User: The target is TusA, a bacterial sulfurtransferase, and the binder is a nanobody.

Target sequence: MRTVDARGLSCPEPVILTKKALEAGESMYQILVDNPTAKENVTRFATHQGYKVSYKEESEDYILTLKK

Starting nanobody: QVQLQESGGGLVQPGGSLRLSCAASGFTFDDFVDSWVRQAPGEGREWVSYITSDGGFIYYADSVKGRFTIARDNVKNTLYLLMDSLKSDDTAVYYCARRDIIVTPGVYSLSPPVWGQGTQVTVSS

Here is the predicted structure of the unmutated complex.
């Protein structure tokens, strides 16, 4: 499982970093973001790439899990 | 240490074109993201465009979509911004920025940005 730490990044950097990480072709990723806009954008992007996305809130952060 | 030098700015009339270049030195082999950012007089910085090191992802701000093109030449280690159909609102200092994609065991992240000195673009009749 690979982790993408996209906290502290602004649009569109979380999606850019996620896209780069997904090129590794892993079946499962964890994406860390710190705002609801990034959560929504990364979720939309990953869903279009064929992943199932779930998330949980941890303090002020969102932890997204991407599975194929 | 990455060092960045922008060039290609100047005075141009509305509707004109310019090509900005950003030469990088001190390059490392890490993956990276290259960006153009601009700052107009009295304004904050606006992120204009991004491109990944392999060119596989490109982003444009809505204000420049269809008019600006970002490109990279990895052989020359140079980033370009081709600006067409320039408007007075495009007047600004343009900076290039670089962020390394940091890959530690199991983690992808971005480094803090490294900035160039900027090049002035003035669009005036």
């Amino acid at each position: 499982m690979r982790t993408v730490d996209a906290r502290g990044l602004s649009c569109p950097e979380p999606v850019i970093l996620t896209k780069k990480a997904l090129e590794a072709g892993e079946s499962m990723y964890q994406i860390l973001v710190d705002n609801p806009t990034a959560k929504e954008n990364v979720t939309r992007f990953a869903t279009h790439q064929g992943y199932k996305v779930s998330y949980k809130e941890e303090s002020e952060d969102y932890i997204l899990t991407l599975k194929k | 240490q990455v060092q960045l030098q922008e060039s290609g700015g100047g005075l141009v009339q509305p509707g004109g074109s310019l090509r900005l270049s950003c030469a990088a030195s001190g390059f490392t082999f890490d993956d990276f993201v290259d960006s153009w950012v601009r700052q107009a007089p009295g304004e904050g910085r606006e992120w204009v465009s991004y491109i990944t090191s392999d060119g596989g992802f490109i982003y444009y701000a809505d204000s420049v979509k269809g008019r600006f093109t970002i490109a990279r030449d990895n052989v020359k280690n140079t980033l370009y911004l081709l600006m067409d159909s320039l408007k007075s609102d495009d007047t600004a200092v343009y900076y290039c920025a670089r962020r390394d994609i940091i890959v530690t065991p199991g983690v992808y992240s971005l480094s803090p940005p490294v900035w160039g000195q900027g090049t002035q673009v003035t669009v005036s009749s």

Where is the site?

Reply: It spans a helical face of TusA from E13 to A24, the preceding loop with L9, C11 and P12, and the strand from R2 to D5. The structures and the effects on binding are all computed, and none has been tested by experiment. Numbering runs sequentially along each chain, without an antibody scheme. Each variant is made from the best design so far, the baseline, and compared with it.

User: What do R99L and L110I do in the nanobody's CDR3?

Reply: R99 forms a salt bridge with target E13, and L110 rests against target L9, E13 and L17. The variant is predicted to bind more weakly and is set aside. It has no reliable pose, but leucine cannot pair with a carboxylate, so the salt bridge is a likely loss.

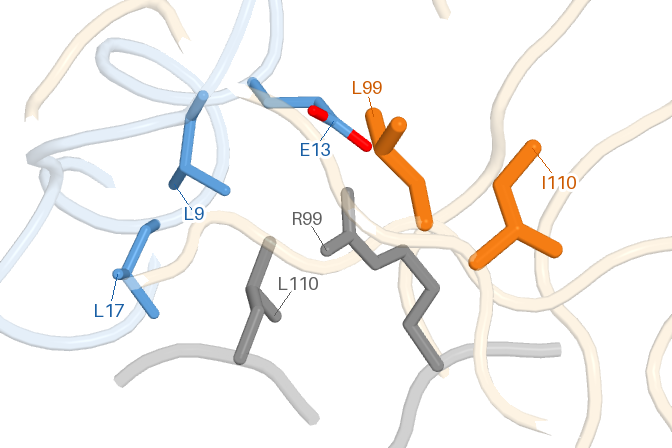
R99L and L110I overlaid on the baseline pose near target L9, E13 and L17, with old side chains gray, new ones orange and target residues blue. In every panel, a dashed line is a polar contact in that particular model; only those that persist from model to model count as bonds in the text.

User: What about D54R, Y59D and G106Y?

Reply: In CDR2, D54 lies near the like-charged target E23, and Y59 touches target P12. G106 in CDR3 makes a backbone hydrogen bond with target T3. These substitutions are predicted to destabilize the complex, so the baseline stays. No clear placement emerges. Any relief of repulsion may be outweighed by losing a ring or a flexible glycine.

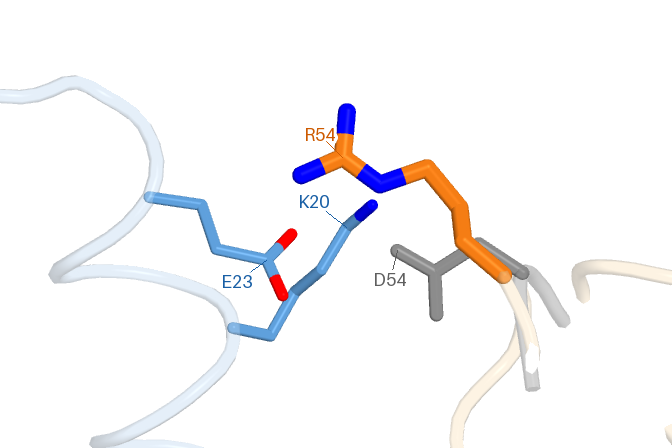
D54R overlaid on the baseline pose, beside target K20 and E23.

User: How do Y50H, Y59F and L110Y fare?

Reply: Y50 in CDR2 meets target P12, E13 and I16, Y59 meets P12, and L110 covers target L9, E13 and L17. This variant is expected to be a stronger binder and becomes the baseline. H50 keeps P12 and I16, and F59 keeps P12. Y110 retains the leucine's partners and adds a hydrogen bond to the L17 backbone, a plausible source of the gain. Binder V33 also reaches target I16, and binder Y108 reaches L17.

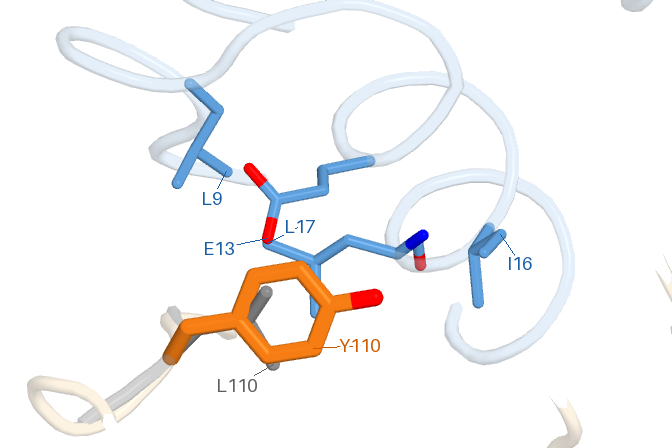
L110Y among target L9, E13, I16 and L17.

User: And F59I with Y108W?

Reply: F59 sits on target P12. Y108 in CDR3 touches target R2, V4, L17 and A21, hydrogen bonds to R2, and pairs backbones with target T3 and D5. The combination is predicted to weaken binding greatly and is dropped. Without a dependable pose, I can only suggest that isoleucine covers proline poorly or that tryptophan is too bulky.

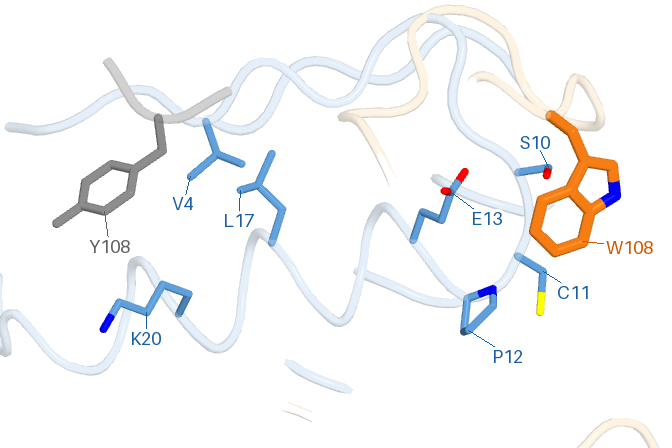
Y108W overlaid on the baseline pose, with target residues including V4, L17 and K20.

User: What happens with H50Y and F59Y?

Reply: H50 contacts target P12 and I16, and F59 contacts P12. With both tyrosines restored, the nanobody is predicted to bind much more tightly, and this is the new baseline. Y50 meets target P12 and E13, while Y59 spans target C11 and P12. Binder F57 gains P12 and leaves target K19. The tyrosines probably cover the loop more fully. Only L110Y now differs from the start, so it accounts for the predicted advantage over that design.

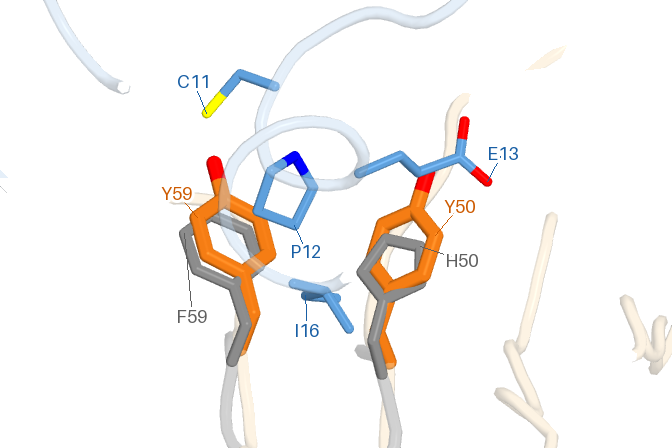
H50Y and F59Y beside target C11, P12, E13 and I16.

User: What of V33E, Y59I and Y108F?

Reply: V33 in CDR1 touches target I16, Y59 covers target C11 and P12, and Y108 lies between the target's strand and helix. The variant is expected to be a much weaker binder and is not kept. Its placement is uncertain. A charge beside the nonpolar I16, a missing ring and a missing hydroxyl could each contribute.

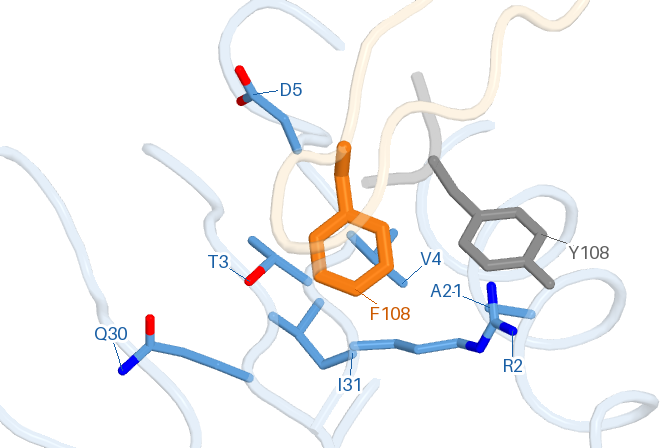
Y108F overlaid on the baseline pose, near target R2 to D5 and A21.

User: How about T52P, R99K and Y108R?

Reply: T52 in CDR2 only grazes target I16, R99 pairs with target E13, and Y108 contacts target R2, V4, L17, K20 and A21. The set is predicted to destabilize the complex severely, leaving the baseline in place. There is no trustworthy pose. Arginine may be repelled by R2 and K20, proline may distort CDR2, and lysine may reach E13 less well.

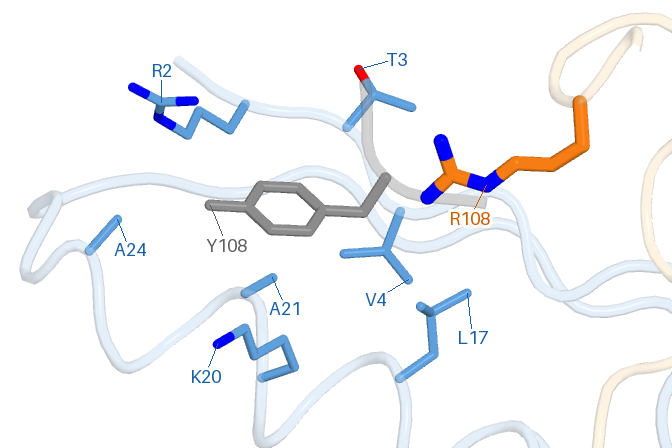
Y108R overlaid on the baseline pose, near target R2, V4, L17 and K20.

User: What do Y59S and R99N do?

Reply: Y59 lies over target C11 and P12, and R99 offsets the charge of target E13. This variant is predicted to bind far more weakly and is discarded. It settles into no convincing arrangement, perhaps because these short, neutral side chains supply neither a broad surface nor a positive charge.

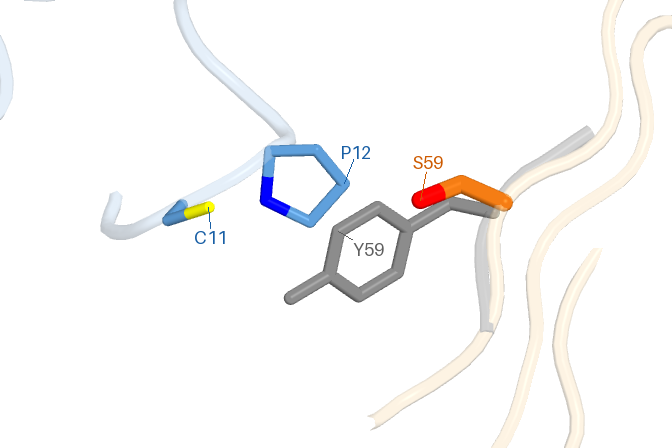
Y59S overlaid on the baseline pose, beside target C11 and P12.

User: And F57T with Y108M?

Reply: F57 in CDR2 rests on target P12 and I16, while Y108 bridges the target's strand and helix. The pair is predicted to weaken binding, so neither is kept. T57 trades that packing for a hydrogen bond to target K19. M108 preserves the backbone pairing and touches target L17, K20 and A21, but loses R2 and V4. Binder V33 also leaves I16, and binder Y59 leaves target C11. Thinner packing is the likely cost.

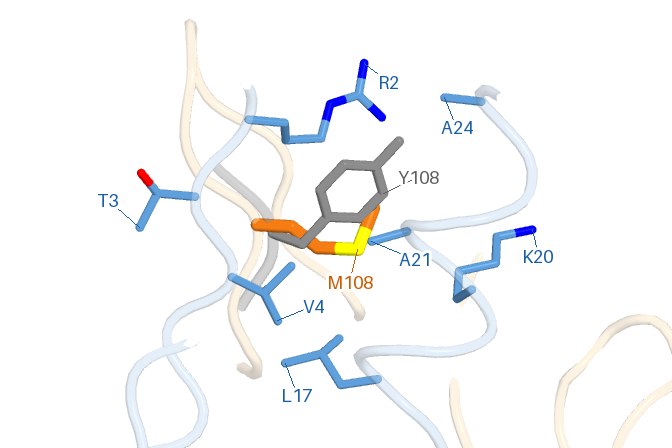
Y108M among target R2, V4, L17, K20 and A21.

User: What follows from Y59V and R99N?

Reply: Y59 again starts on target C11 and P12, with R99 bridged to target E13. The result is expected to be a far weaker binder, and the baseline holds. The nanobody shifts, placing V59 against target C11 and N41, and N99 against target I16. Binder W47 takes up C11 and P12, but binder D31 loses its salt bridge to target K20. The original pair may help fix the nanobody's orientation.

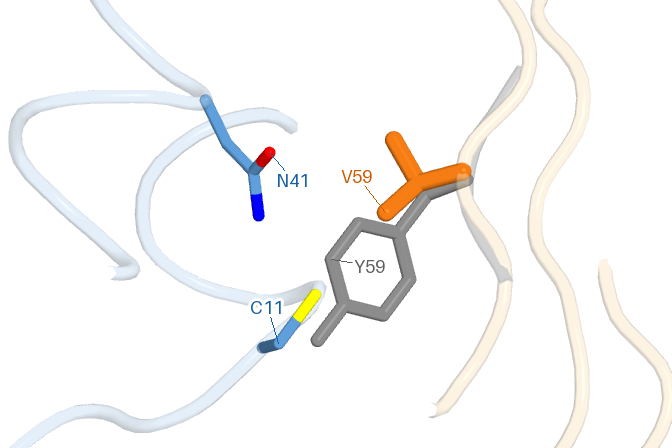
Y59V near target C11 and N41, with the old binder overlaid on the new pose.

User: What about G56E and R99Y?

Reply: G56 in CDR2 just brushes target K19, and R99 pairs with target E13. These substitutions are predicted to destabilize the complex greatly and are dropped. The pose is unresolved. Glutamate might attract K19, but that seems insufficient to offset losing the arginine's charge or the glycine's flexibility.

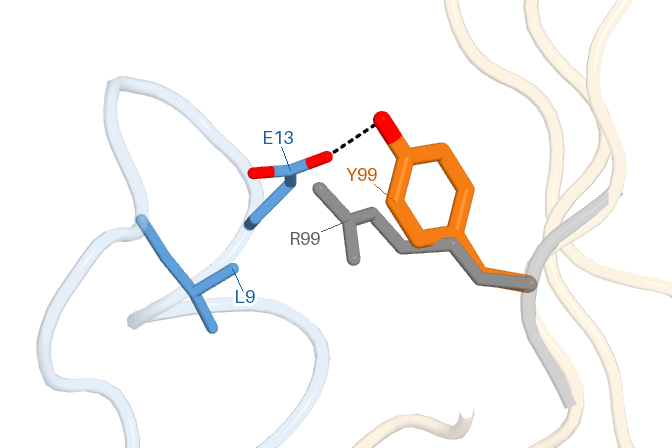
R99Y beside target L9 and E13.

User: How do G55S and P105G fare?

Reply: Neither G55 in CDR2 nor P105 in CDR3 has a lasting contact with TusA. Together the substitutions are predicted to strengthen binding, and both enter the baseline. The new residues also make no consistent contact, although binder V107 now touches target T3. Altered loop flexibility might help, but the contacts offer little explanation.

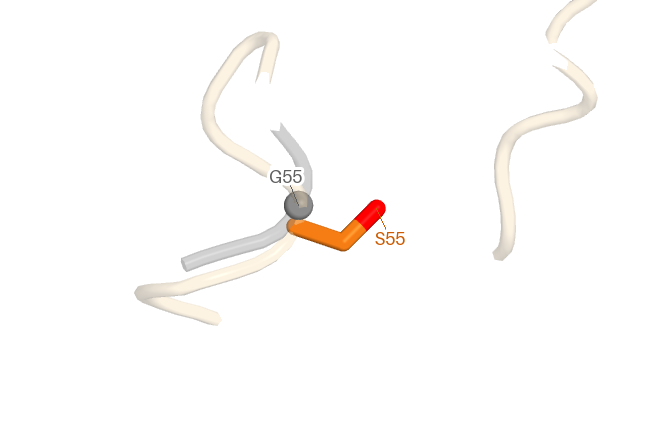
G55S, with no target residue close enough to draw.

User: What do F57Q and Y108K do?

Reply: F57 covers target P12 and I16. Y108 hydrogen bonds to target R2 in this baseline and lies against R2, V4, L17, K20 and A21. The variant is predicted to bind much more weakly and is set aside. No pose is reliable. Both rings give way to polar chains, and lysine probably suits the positive R2 and K20 poorly.

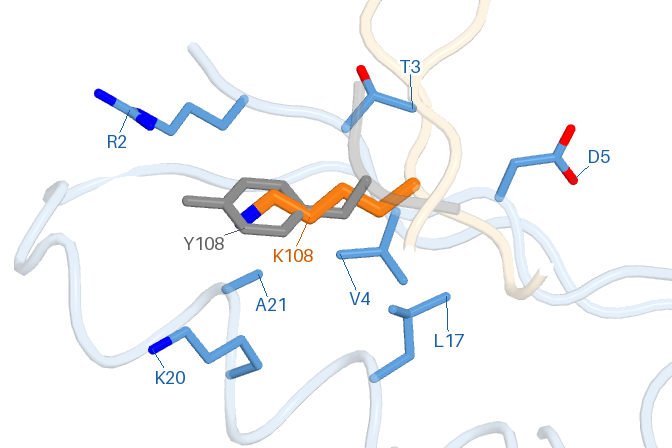
Y108K overlaid on the baseline pose, near target R2, V4, L17 and K20.

User: And Y50N with Y108N?

Reply: Y50 touches target P12 and E13, and Y108 fills the space between the target's strand and helix. This pair is predicted to weaken binding sharply, so the baseline stays. N50 contacts target I16 instead. N108 keeps the backbone pairing but packs only against target V4 and A21. Binder Y110 also loses a hydrogen bond that it makes to the E13 backbone in the baseline. Asparagine appears too small to stand in for the rings.

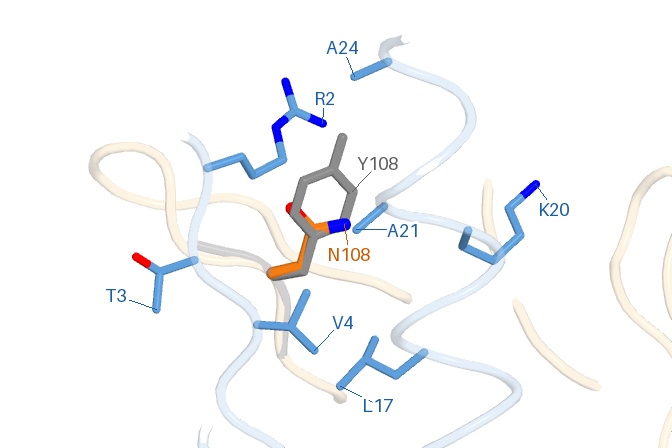
Y108N among target R2, V4, L17, K20 and A21.

User: What happens with Y59L and G106I?

Reply: Y59 contacts target C11 and P12, while G106 bonds to the backbone of target T3. The variant is expected to be a much weaker binder and is not carried forward. In a shifted pose, L59 meets target V15 and N41, and I106 has no stable partner. Binder D31 and V33 lose target K20 and I16, respectively. Leucine may fit the loop poorly, or isoleucine may disturb the strand pairing.

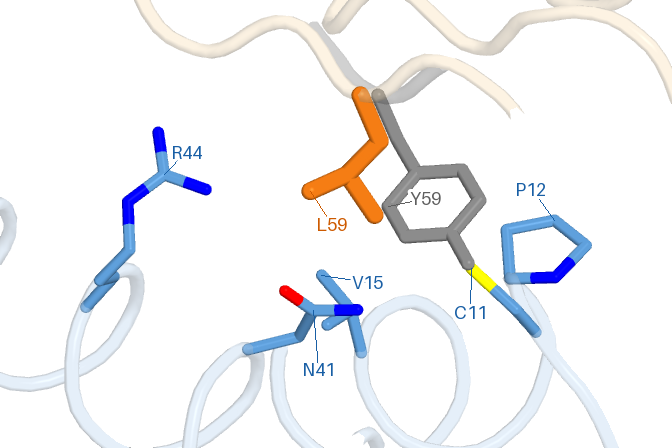
Y59L near target C11, P12, V15 and N41, with the old binder overlaid on the new pose.

User: How about F57W and Y108E?

Reply: F57 lies on target P12 and I16, and Y108 reaches from target R2 and V4 across to the helix. The change is predicted to destabilize the complex greatly, and the baseline is retained. W57 touches target V15, I16 and K19, while binder Y50 loses P12. E108 keeps the backbone pairing and forms a salt bridge with R2, but loses the ring's packing. That charge pair seems a poor exchange, though tryptophan may share the blame.

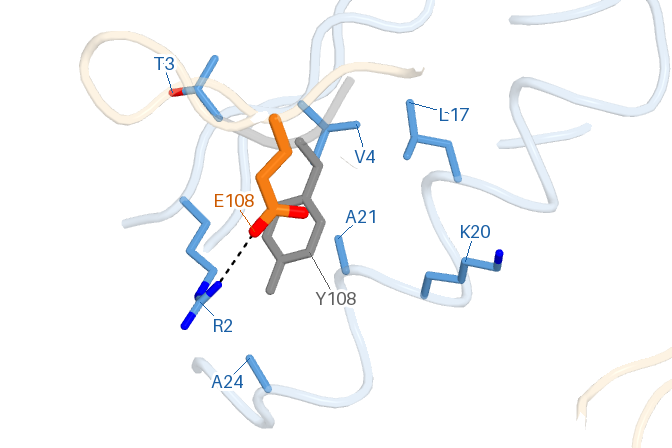
Y108E among target R2, V4, L17, K20 and A21.

User: What of Y50T, V107T and Y110P?

Reply: Y50 meets target P12 and E13, and V107 touches target T3. Y110 covers target L9, E13 and L17, hydrogen bonding to the backbones of E13 and L17. This variant is predicted to bind far more weakly and is dropped. T50 touches target P12 and I16, and T107 keeps T3. P110 retains only L9 and L17, without the hydrogen bonds. That loss probably matters, and proline may also strain CDR3.

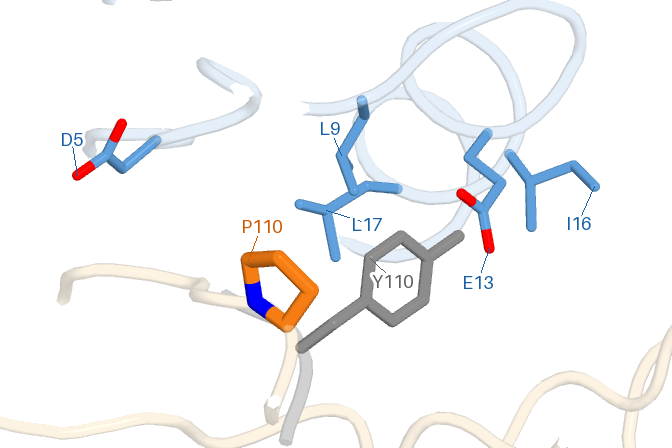
Y110P among target D5, L9, E13, I16 and L17.

User: Which design comes out best overall?

Reply: The nanobody carrying G55S, P105G and L110Y is predicted to bind much more tightly than the start, and its interface is modeled with confidence.

Final nanobody: QVQLQESGGGLVQPGGSLRLSCAASGFTFDDFVDSWVRQAPGEGREWVSYITSDSGFIYYADSVKGRFTIARDNVKNTLYLLMDSLKSDDTAVYYCARRDIIVTGGVYSYSPPVWGQGTQVTVSS

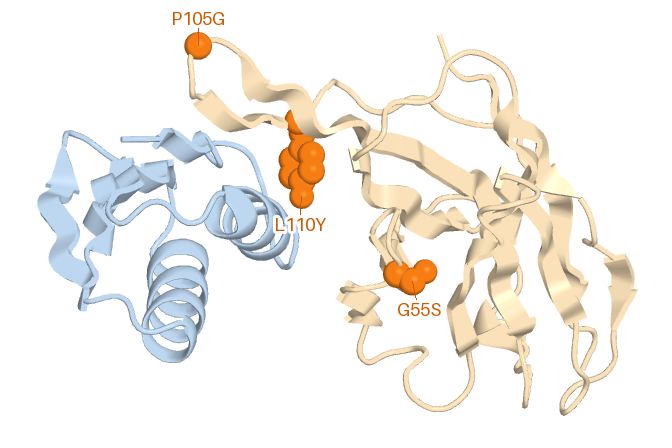
The whole final complex, with TusA pale blue, the nanobody pale orange and side chains that differ from the start as orange spheres.

User: What does this target want from a binder?

Reply: The predictions favor a CDR3 that pairs backbones with the target's strand through binder G106 and Y108, with the Y108 ring lodged between strand and helix. The clearest single preference is tyrosine over leucine at binder position 110, where it combines packing with hydrogen bonding to the helix backbone.

They also favor aromatic binder residues Y50, F57 and Y59 around target P12, and nonpolar binder V33 and I101 against target I16 and L17, respectively. Binder R99 supplies a positive partner for target E13, and binder D31 a negative one for target K20, although D31 and I101 are never varied. Binder S55 and G105 are favored as a pair, for unclear reasons.

Variants that remove the interface rings, replace R99, or put a charge at position 108 or bulk at 106 are all predicted to bind more weakly. Those substitutions come in combinations, so their individual costs are uncertain, but the pattern argues against trading broad aromatic packing for an isolated polar contact.